# Designing a minibinder for a bacterial YbaK domain protein

The target, a bacterial YbaK/aminoacyl-tRNA synthetase-associated domain-containing protein: MNILQTKITQLFDENGVSYRLLPHTEPVFTVETAAAQRGVVKEEMVKSILMREKGGQKRYVMACVLGHTRLDHRAVRASLPENWKRLTFSRGEEITNITGYVQGAVAPLCLPDNVPVIFDEAIATCTNVNISSGDPMAGIELKPADLIRLANATLAPIVET

The starting binder, 80 residues long: SNFKFTEEDRKEIIKTLQELIEDEELEFNPEDEEDLKALEEIVEEIISSVEKEEDDEEEYTPEDIVEMVLDRLIQDEVLQ

Computed backbone of the complex, before any changes:
Amino acid sequence: MNILQTKITQLFDENGVSYRLLPHTEPVFTVETAAAQRGVVKEEMVKSILMREKGGQKRYVMACVLGHTRLDHRAVRASLPENWKRLTFSRGEEITNITGYVQGAVAPLCLPDNVPVIFDEAIATCTNVNISSGDPMAGIELKPADLIRLANATLAPIVET
Amino acid sequence: SNFKFTEEDRKEIIKTLQELIEDEELEFNPEDEEDLKALEEIVEEIISSVEKEEDDEEEYTPEDIVEMVLDRLIQDEVLQ
Repeated sequence: MNILQTKITQLFDENGVSYRLLPHTEPVFTVETAAAQRGVVKEEMVKSILMREKGGQKRYVMACVLGHTRLDHRAVRASLPENWKRLTFSRGEEITNITGYVQGAVAPLCLPDNVPVIFDEAIATCTNVNISSGDPMAGIELKPADLIRLANATLAPIVET
Repeated sequence: SNFKFTEEDRKEIIKTLQELIEDEELEFNPEDEEDLKALEEIVEEIISSVEKEEDDEEEYTPEDIVEMVLDRLIQDEVLQ
């Protein structure tokens, strides 16, 4: 029985998305502990990384890659319009201020309209993926096609080679 | 433009990273001899990458290298 309600579970319920809650016994803050707590492998986990422009308009982009891979900053920038400047990771309070999620529970859903979402292409080839539920005490497993659609994500090759 | 980092740049980059990594509470420990060697290798890898990229008209500074290395260490351990 799903007793956890977050803006993500509400979104899924309203859109008829099939999902499975992956409860944690404590909040998770690392890829390793999240995989262990959720009973999944890193290759199925989607890391959601809020990045920001260094200077300029200080715009944000949500970049997502599988848990066993590394995001390539320049590849993410290359997937954006040419006027975007060099990117770095967002840190501290700005992650919560922009996304509304507490640290450790960031997901690529329910984001402000001005935050584009870029998924690495490999995400689309998984059988199942998992993300944070928006609550530190649970992840959510779902089909990658549903995640990509609800995130309104653009696919691009954004992992290190 | 300046796409070649000096030995003084490398030392400053490492020293800055050692301080910043402590604040991030990573499992990576730059006071550990093996981790320090790994840090130095990561710094060299990233410096080599940016020096090799001739198409980039933006100049990289030691602070940019610090950020790139820190981002790499963070994404290896930390879940946002």

The target site is rich in basic residues, including K47, K54, R70, R74, R77, R86 and R91. It also offers nonpolar side chains, such as I49 and F89, and loop backbone around F29 and G104. The binder meets it mainly with helix 3, the acidic loop before that helix and the short tail after it.

All structures and effects here are computed predictions, not measurements. Each design adds mutations to the running best, and they carry forward only if predicted binding improves. Because they come in groups, explanations are inferences.

## Helix 3 and its flanks

What happens with R72W, Q75W, E77M and L79F, at the binder's C-terminal end? Predicted binding is greatly reduced. W75 and F79 spread over more of the target, but backbone hydrogen bonds disappear between binder position 77 and target V31, and between position 79 and target F29. The added bulk may push the tail out of alignment.

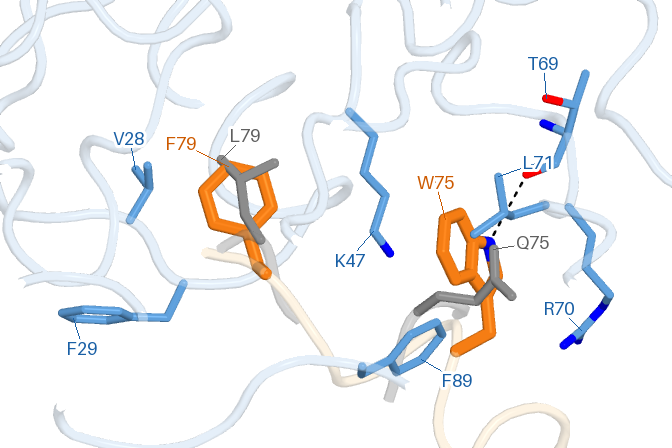
Q75W and L79F near target F29, K47, R70 and F89, with old side chains gray, new ones orange and target residues blue. Here and below, any dashes link polar atoms that lie close in one sampled model; the text goes by what most predictions agree on, which may be fewer bonds.

How does the binder fare with V50G, E58R, E59M and D64E? Together they are expected to hurt. R58 gives up the glutamate's salt bridges to target R77 and R86, bringing positive charge to a positive patch. E64 still pairs with target R86 but no longer with K54. M59 gains packing against target R74, apparently too little to compensate.

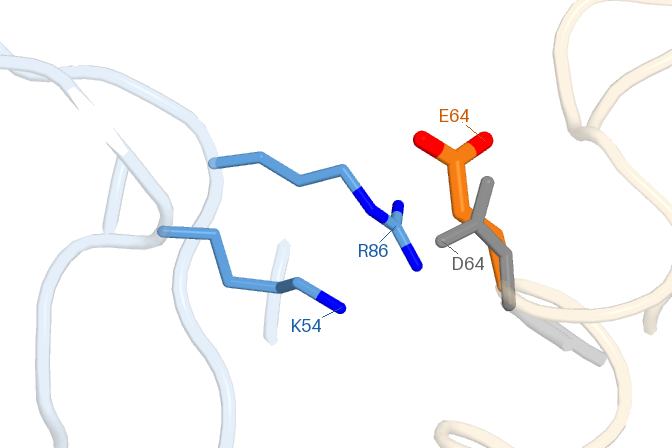
D64E with target K54 and R86.

What about D71Y in helix 3, with V78F in the tail? Predicted binding falls sharply. The binder's D71 hydrogen-bonds to target H73, T88 and the F89 backbone, and forms a salt bridge with R91. Tyrosine trades this network for packing on target I49 and F89, which probably outweighs F78's new contact with target T30.

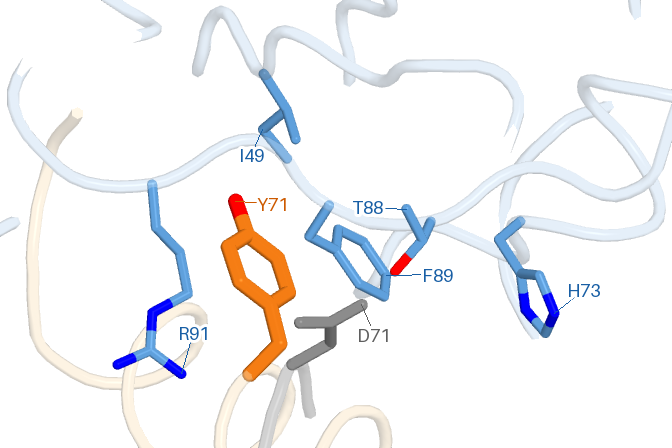
D71Y with target I49, H73, T88, F89 and R91.

What follows from E24W, L70D and V78E? Predicted binding is reduced. D70 replaces packing on target R91 with a salt bridge, while W24 finds no stable partner and E78 only grazes the target. Backbone hydrogen bonds from binder Q75 to target K47 and binder E77 to target V31 vanish, so a new charge pair need not mean a better fit overall.

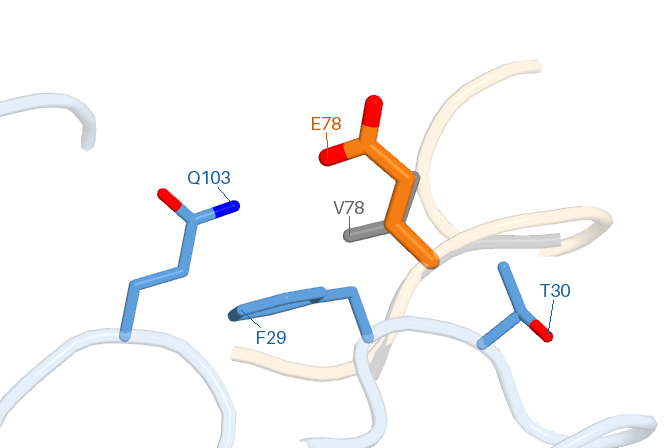
V78E with target F29, T30 and Q103.

## The acidic loop, helix 3 and the tail

How do the loop mutations E59Y and Y60E perform alongside E77N? They are expected to hurt. Y59 lies against target R74 and R86, but E60 loses the old tyrosine's packing on R86, and N77 loses the backbone bond to target V31. Salt bridges also reshuffle: binder D56 and E67 gain pairings, while E58 lets go of target R86 and D64 of target K54.

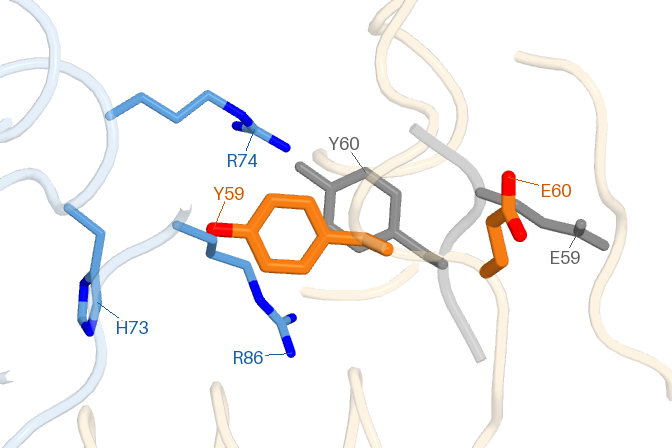
E59Y and Y60E near target H73, R74 and R86, with the old binder laid onto the new pose.

What comes of E24M, D71T, D76T and L79Y? Predicted binding is greatly reduced, and the binder cannot be placed reliably, so its new contacts are unknown. Threonine removes the charges that D71 offers to target R91 and D76 to target R70, a plausible contributor.

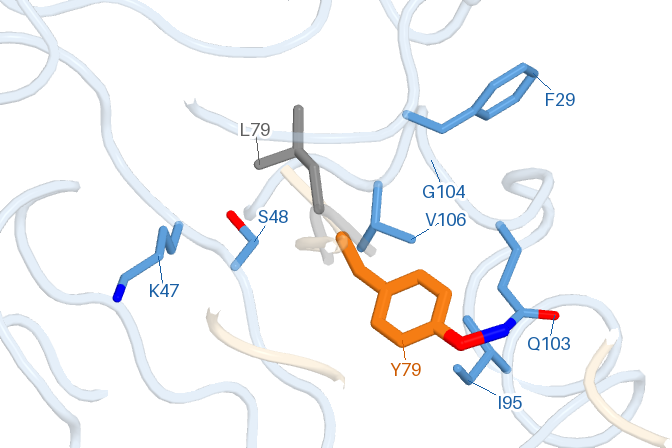
L79Y with target F29, K47, I95, G104 and V106.

What do E58W and D71N do? Predicted binding is reduced. W58 rests on target R86 but cannot form the glutamate's salt bridges. N71, nearly the same shape as aspartate, keeps the hydrogen bond to target T88 and packing on F89, yet loses H73, R91 and the bond to the F89 backbone. This suggests that charge matters here as well as shape.

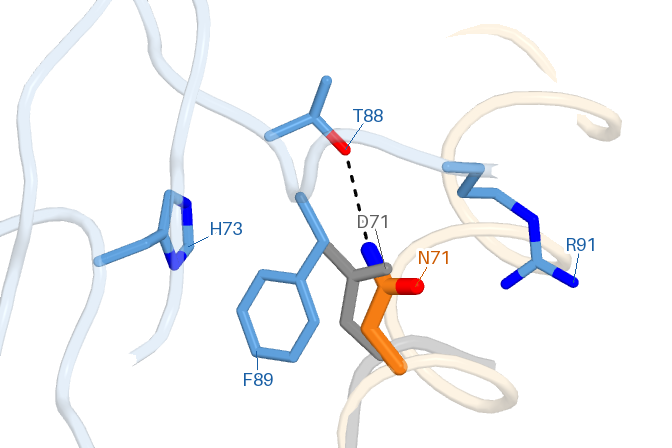
D71N with target H73, T88, F89 and R91.

And E53M and E59Q in the loop, with L79P in the tail? These are expected to hurt badly. M53 swaps a salt bridge with target R74 for packing, and Q59 makes no lasting contact. Proline has no backbone NH to donate, and P79 loses the hydrogen bond to target F29 despite packing there. The binder's backbone bonds to target K47 and V31 go too.

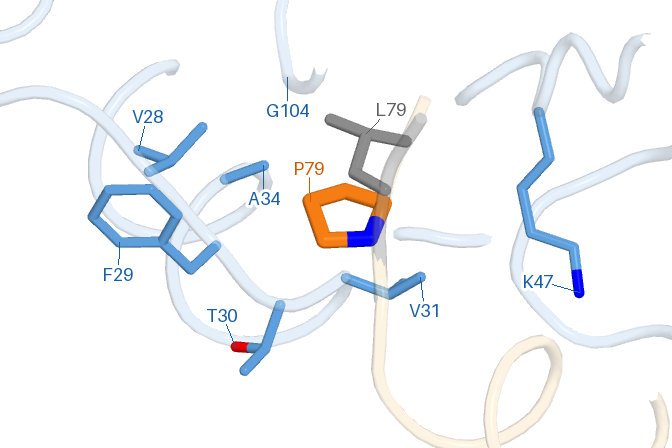
L79P with target F29, T30, V31 and K47.

What is the effect of D56E, E59P and Q75D? Predicted binding is improved, and this design becomes the running best. Where D56 has no stable contact, the longer E56 reaches target R74, R77 and R86, although binder E58 gives up R77. The backbones of P59 and E58 now hydrogen-bond to target R86. In helix 3, D75 keeps its backbone bond to target K47 and adds a salt bridge to it. Better charge pairing at both spots is a likely explanation.

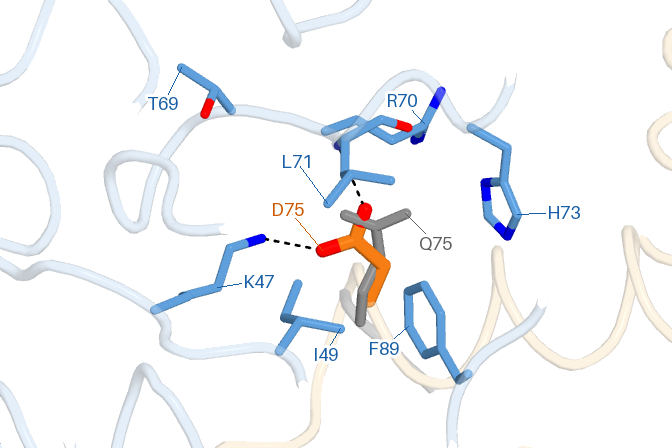
Q75D with target K47, R70, L71 and F89.

## The edges of the interface

How does the running best respond to E33P in helix 2 and E53D in the loop? The pair is expected to help, and both are kept. Position 33 has no stable target contact before or after. D53 retains the salt bridge to target R74 with less packing than glutamate. The contacts do not explain the gain.

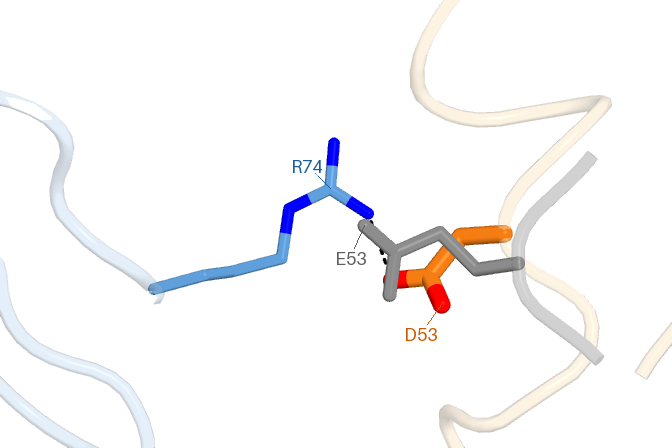
E53D with target R74.

What changes with E22K, E25P, D55E and E67D? Predicted binding is improved, making this the running best. In helix 3, the shorter D67 keeps the salt bridge to target K54, adds one to R91 and packs on T88. P25 settles against target F29, which the glutamate only brushes. Either could contribute, while K22 and E55 make no persistent contact.

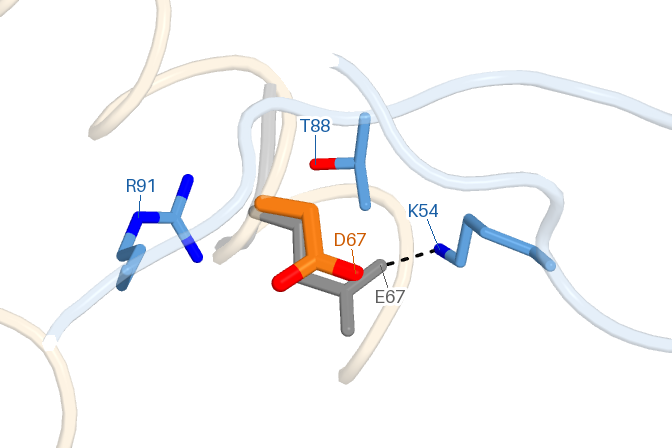
E67D with target K54, T88 and R91.

Where do Y60E and D76T lead? Predicted binding drops steeply. E60 gains a salt bridge to target R74 but abandons packing on R86, and neighbouring E56 and P59 lose their links to target R77 and R86, respectively. T76 loses the salt bridge to target R70. Both Y60E designs fare worse, suggesting that the ring helps seat the loop.

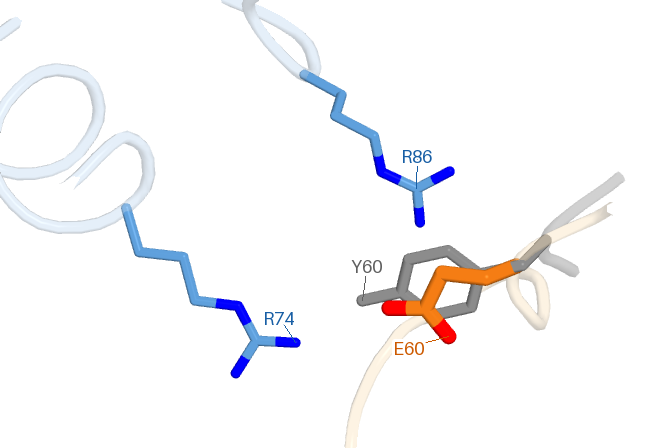
Y60E with target R74 and R86.

## The end of helix 3 and the tail

What results from R72Q, I74V, D76E and L79R? They are expected to hurt substantially, even though Q72 relieves a like-charge encounter with target R70. V74 still packs on target F89, and E76 still pairs with R70. R79 keeps the backbone bond to target F29 and adds hydrogen bonds, but brings its charge close to target R38. That repulsion, and binder D67's lost salt bridge to target R91, may contribute.

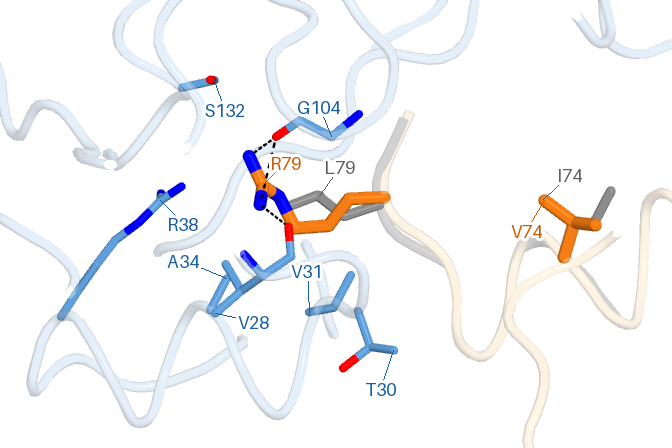
L79R and I74V, with target V28, T30, R38 and G104.

How about D64T, D71Y and D75E, all in helix 3? Predicted binding is greatly reduced, with no trustworthy bound arrangement to inspect. T64 and Y71 remove acids that pair with target K54, R86 and R91, a likely cost. The effect of lengthening D75 cannot be separated from theirs.

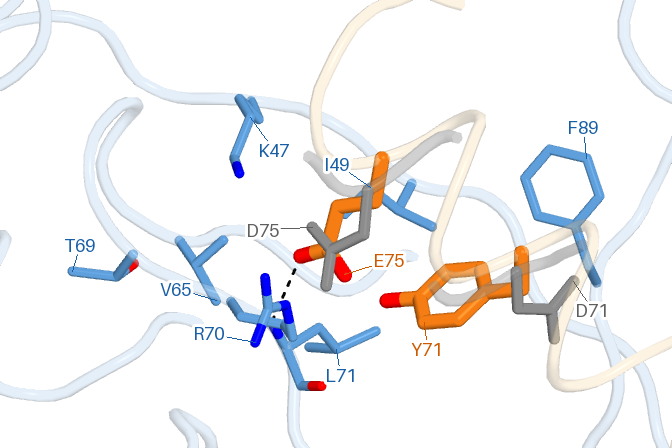
D75E and D71Y with target K47, I49, R70 and F89.

What happens with D67N, E77L, V78L and L79P? Predicted binding falls a long way. Neutral N67 loses the salt bridges to target K54 and R91, making a backbone hydrogen bond to R91 instead. L77 and P79 lose their backbone bonds to target V31 and F29, L78 remains peripheral, and binder Q80 slips from target L50 and I95. The tail appears less well anchored.

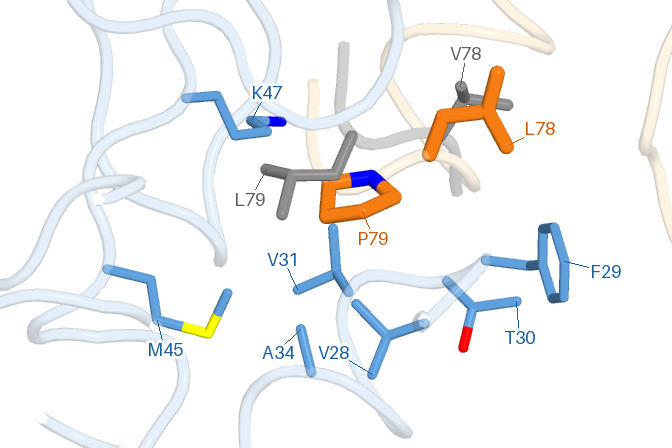
L79P and V78L with target F29, T30, V31 and K47.

## What this target wants from a binder

The best design overall carries E22K, E25P, E33P, E53D, D55E, D56E, E59P, E67D and Q75D. Its interface is modelled with confidence, and its predicted binding is much improved over the start.

Its sequence: SNFKFTEEDRKEIIKTLQELIKDEPLEFNPEDPEDLKALEEIVEEIISSVEKDEEEEEPYTPEDIVDMVLDRLIDDEVLQ

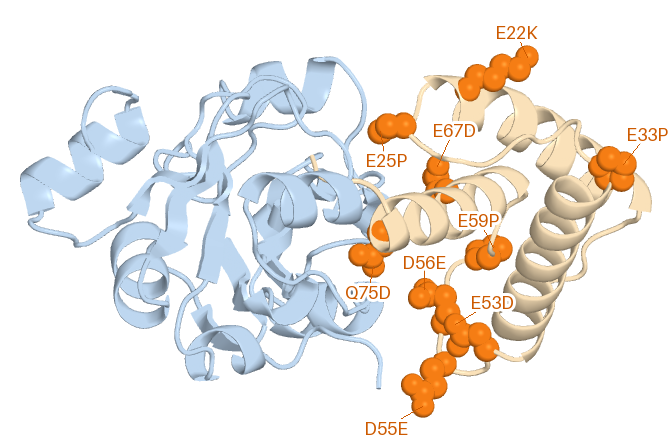
The final complex, with the target pale blue, the binder pale orange and side chains that differ from the start as orange spheres.

The predictions favor acids placed against the target's basic residues. In the binder's loop, D53 and E56 serve target R74, R77 and R86, with P59 and the Y60 ring also holding R86. Along helix 3, binder D64 and D67 pair with target K54, D75 with K47, and D76 with R70. Binder D71 links target H73, T88, F89 and R91, and every design replacing it fares worse.

They also favor modest nonpolar side chains: binder L70 against target R91, I74 against F89, and P25 against F29. Binder E77 and L79 anchor the C-terminal end through backbone bonds to target V31 and F29, while Q80 tucks against target I49, I95 and V106.

The predictions argue against neutralizing the paired acids, replacing Y60 with glutamate, or putting an aromatic residue, proline or arginine at position 79, though none of these is tested alone. Extra packing or a new salt bridge is not expected to pay when it costs the existing polar network.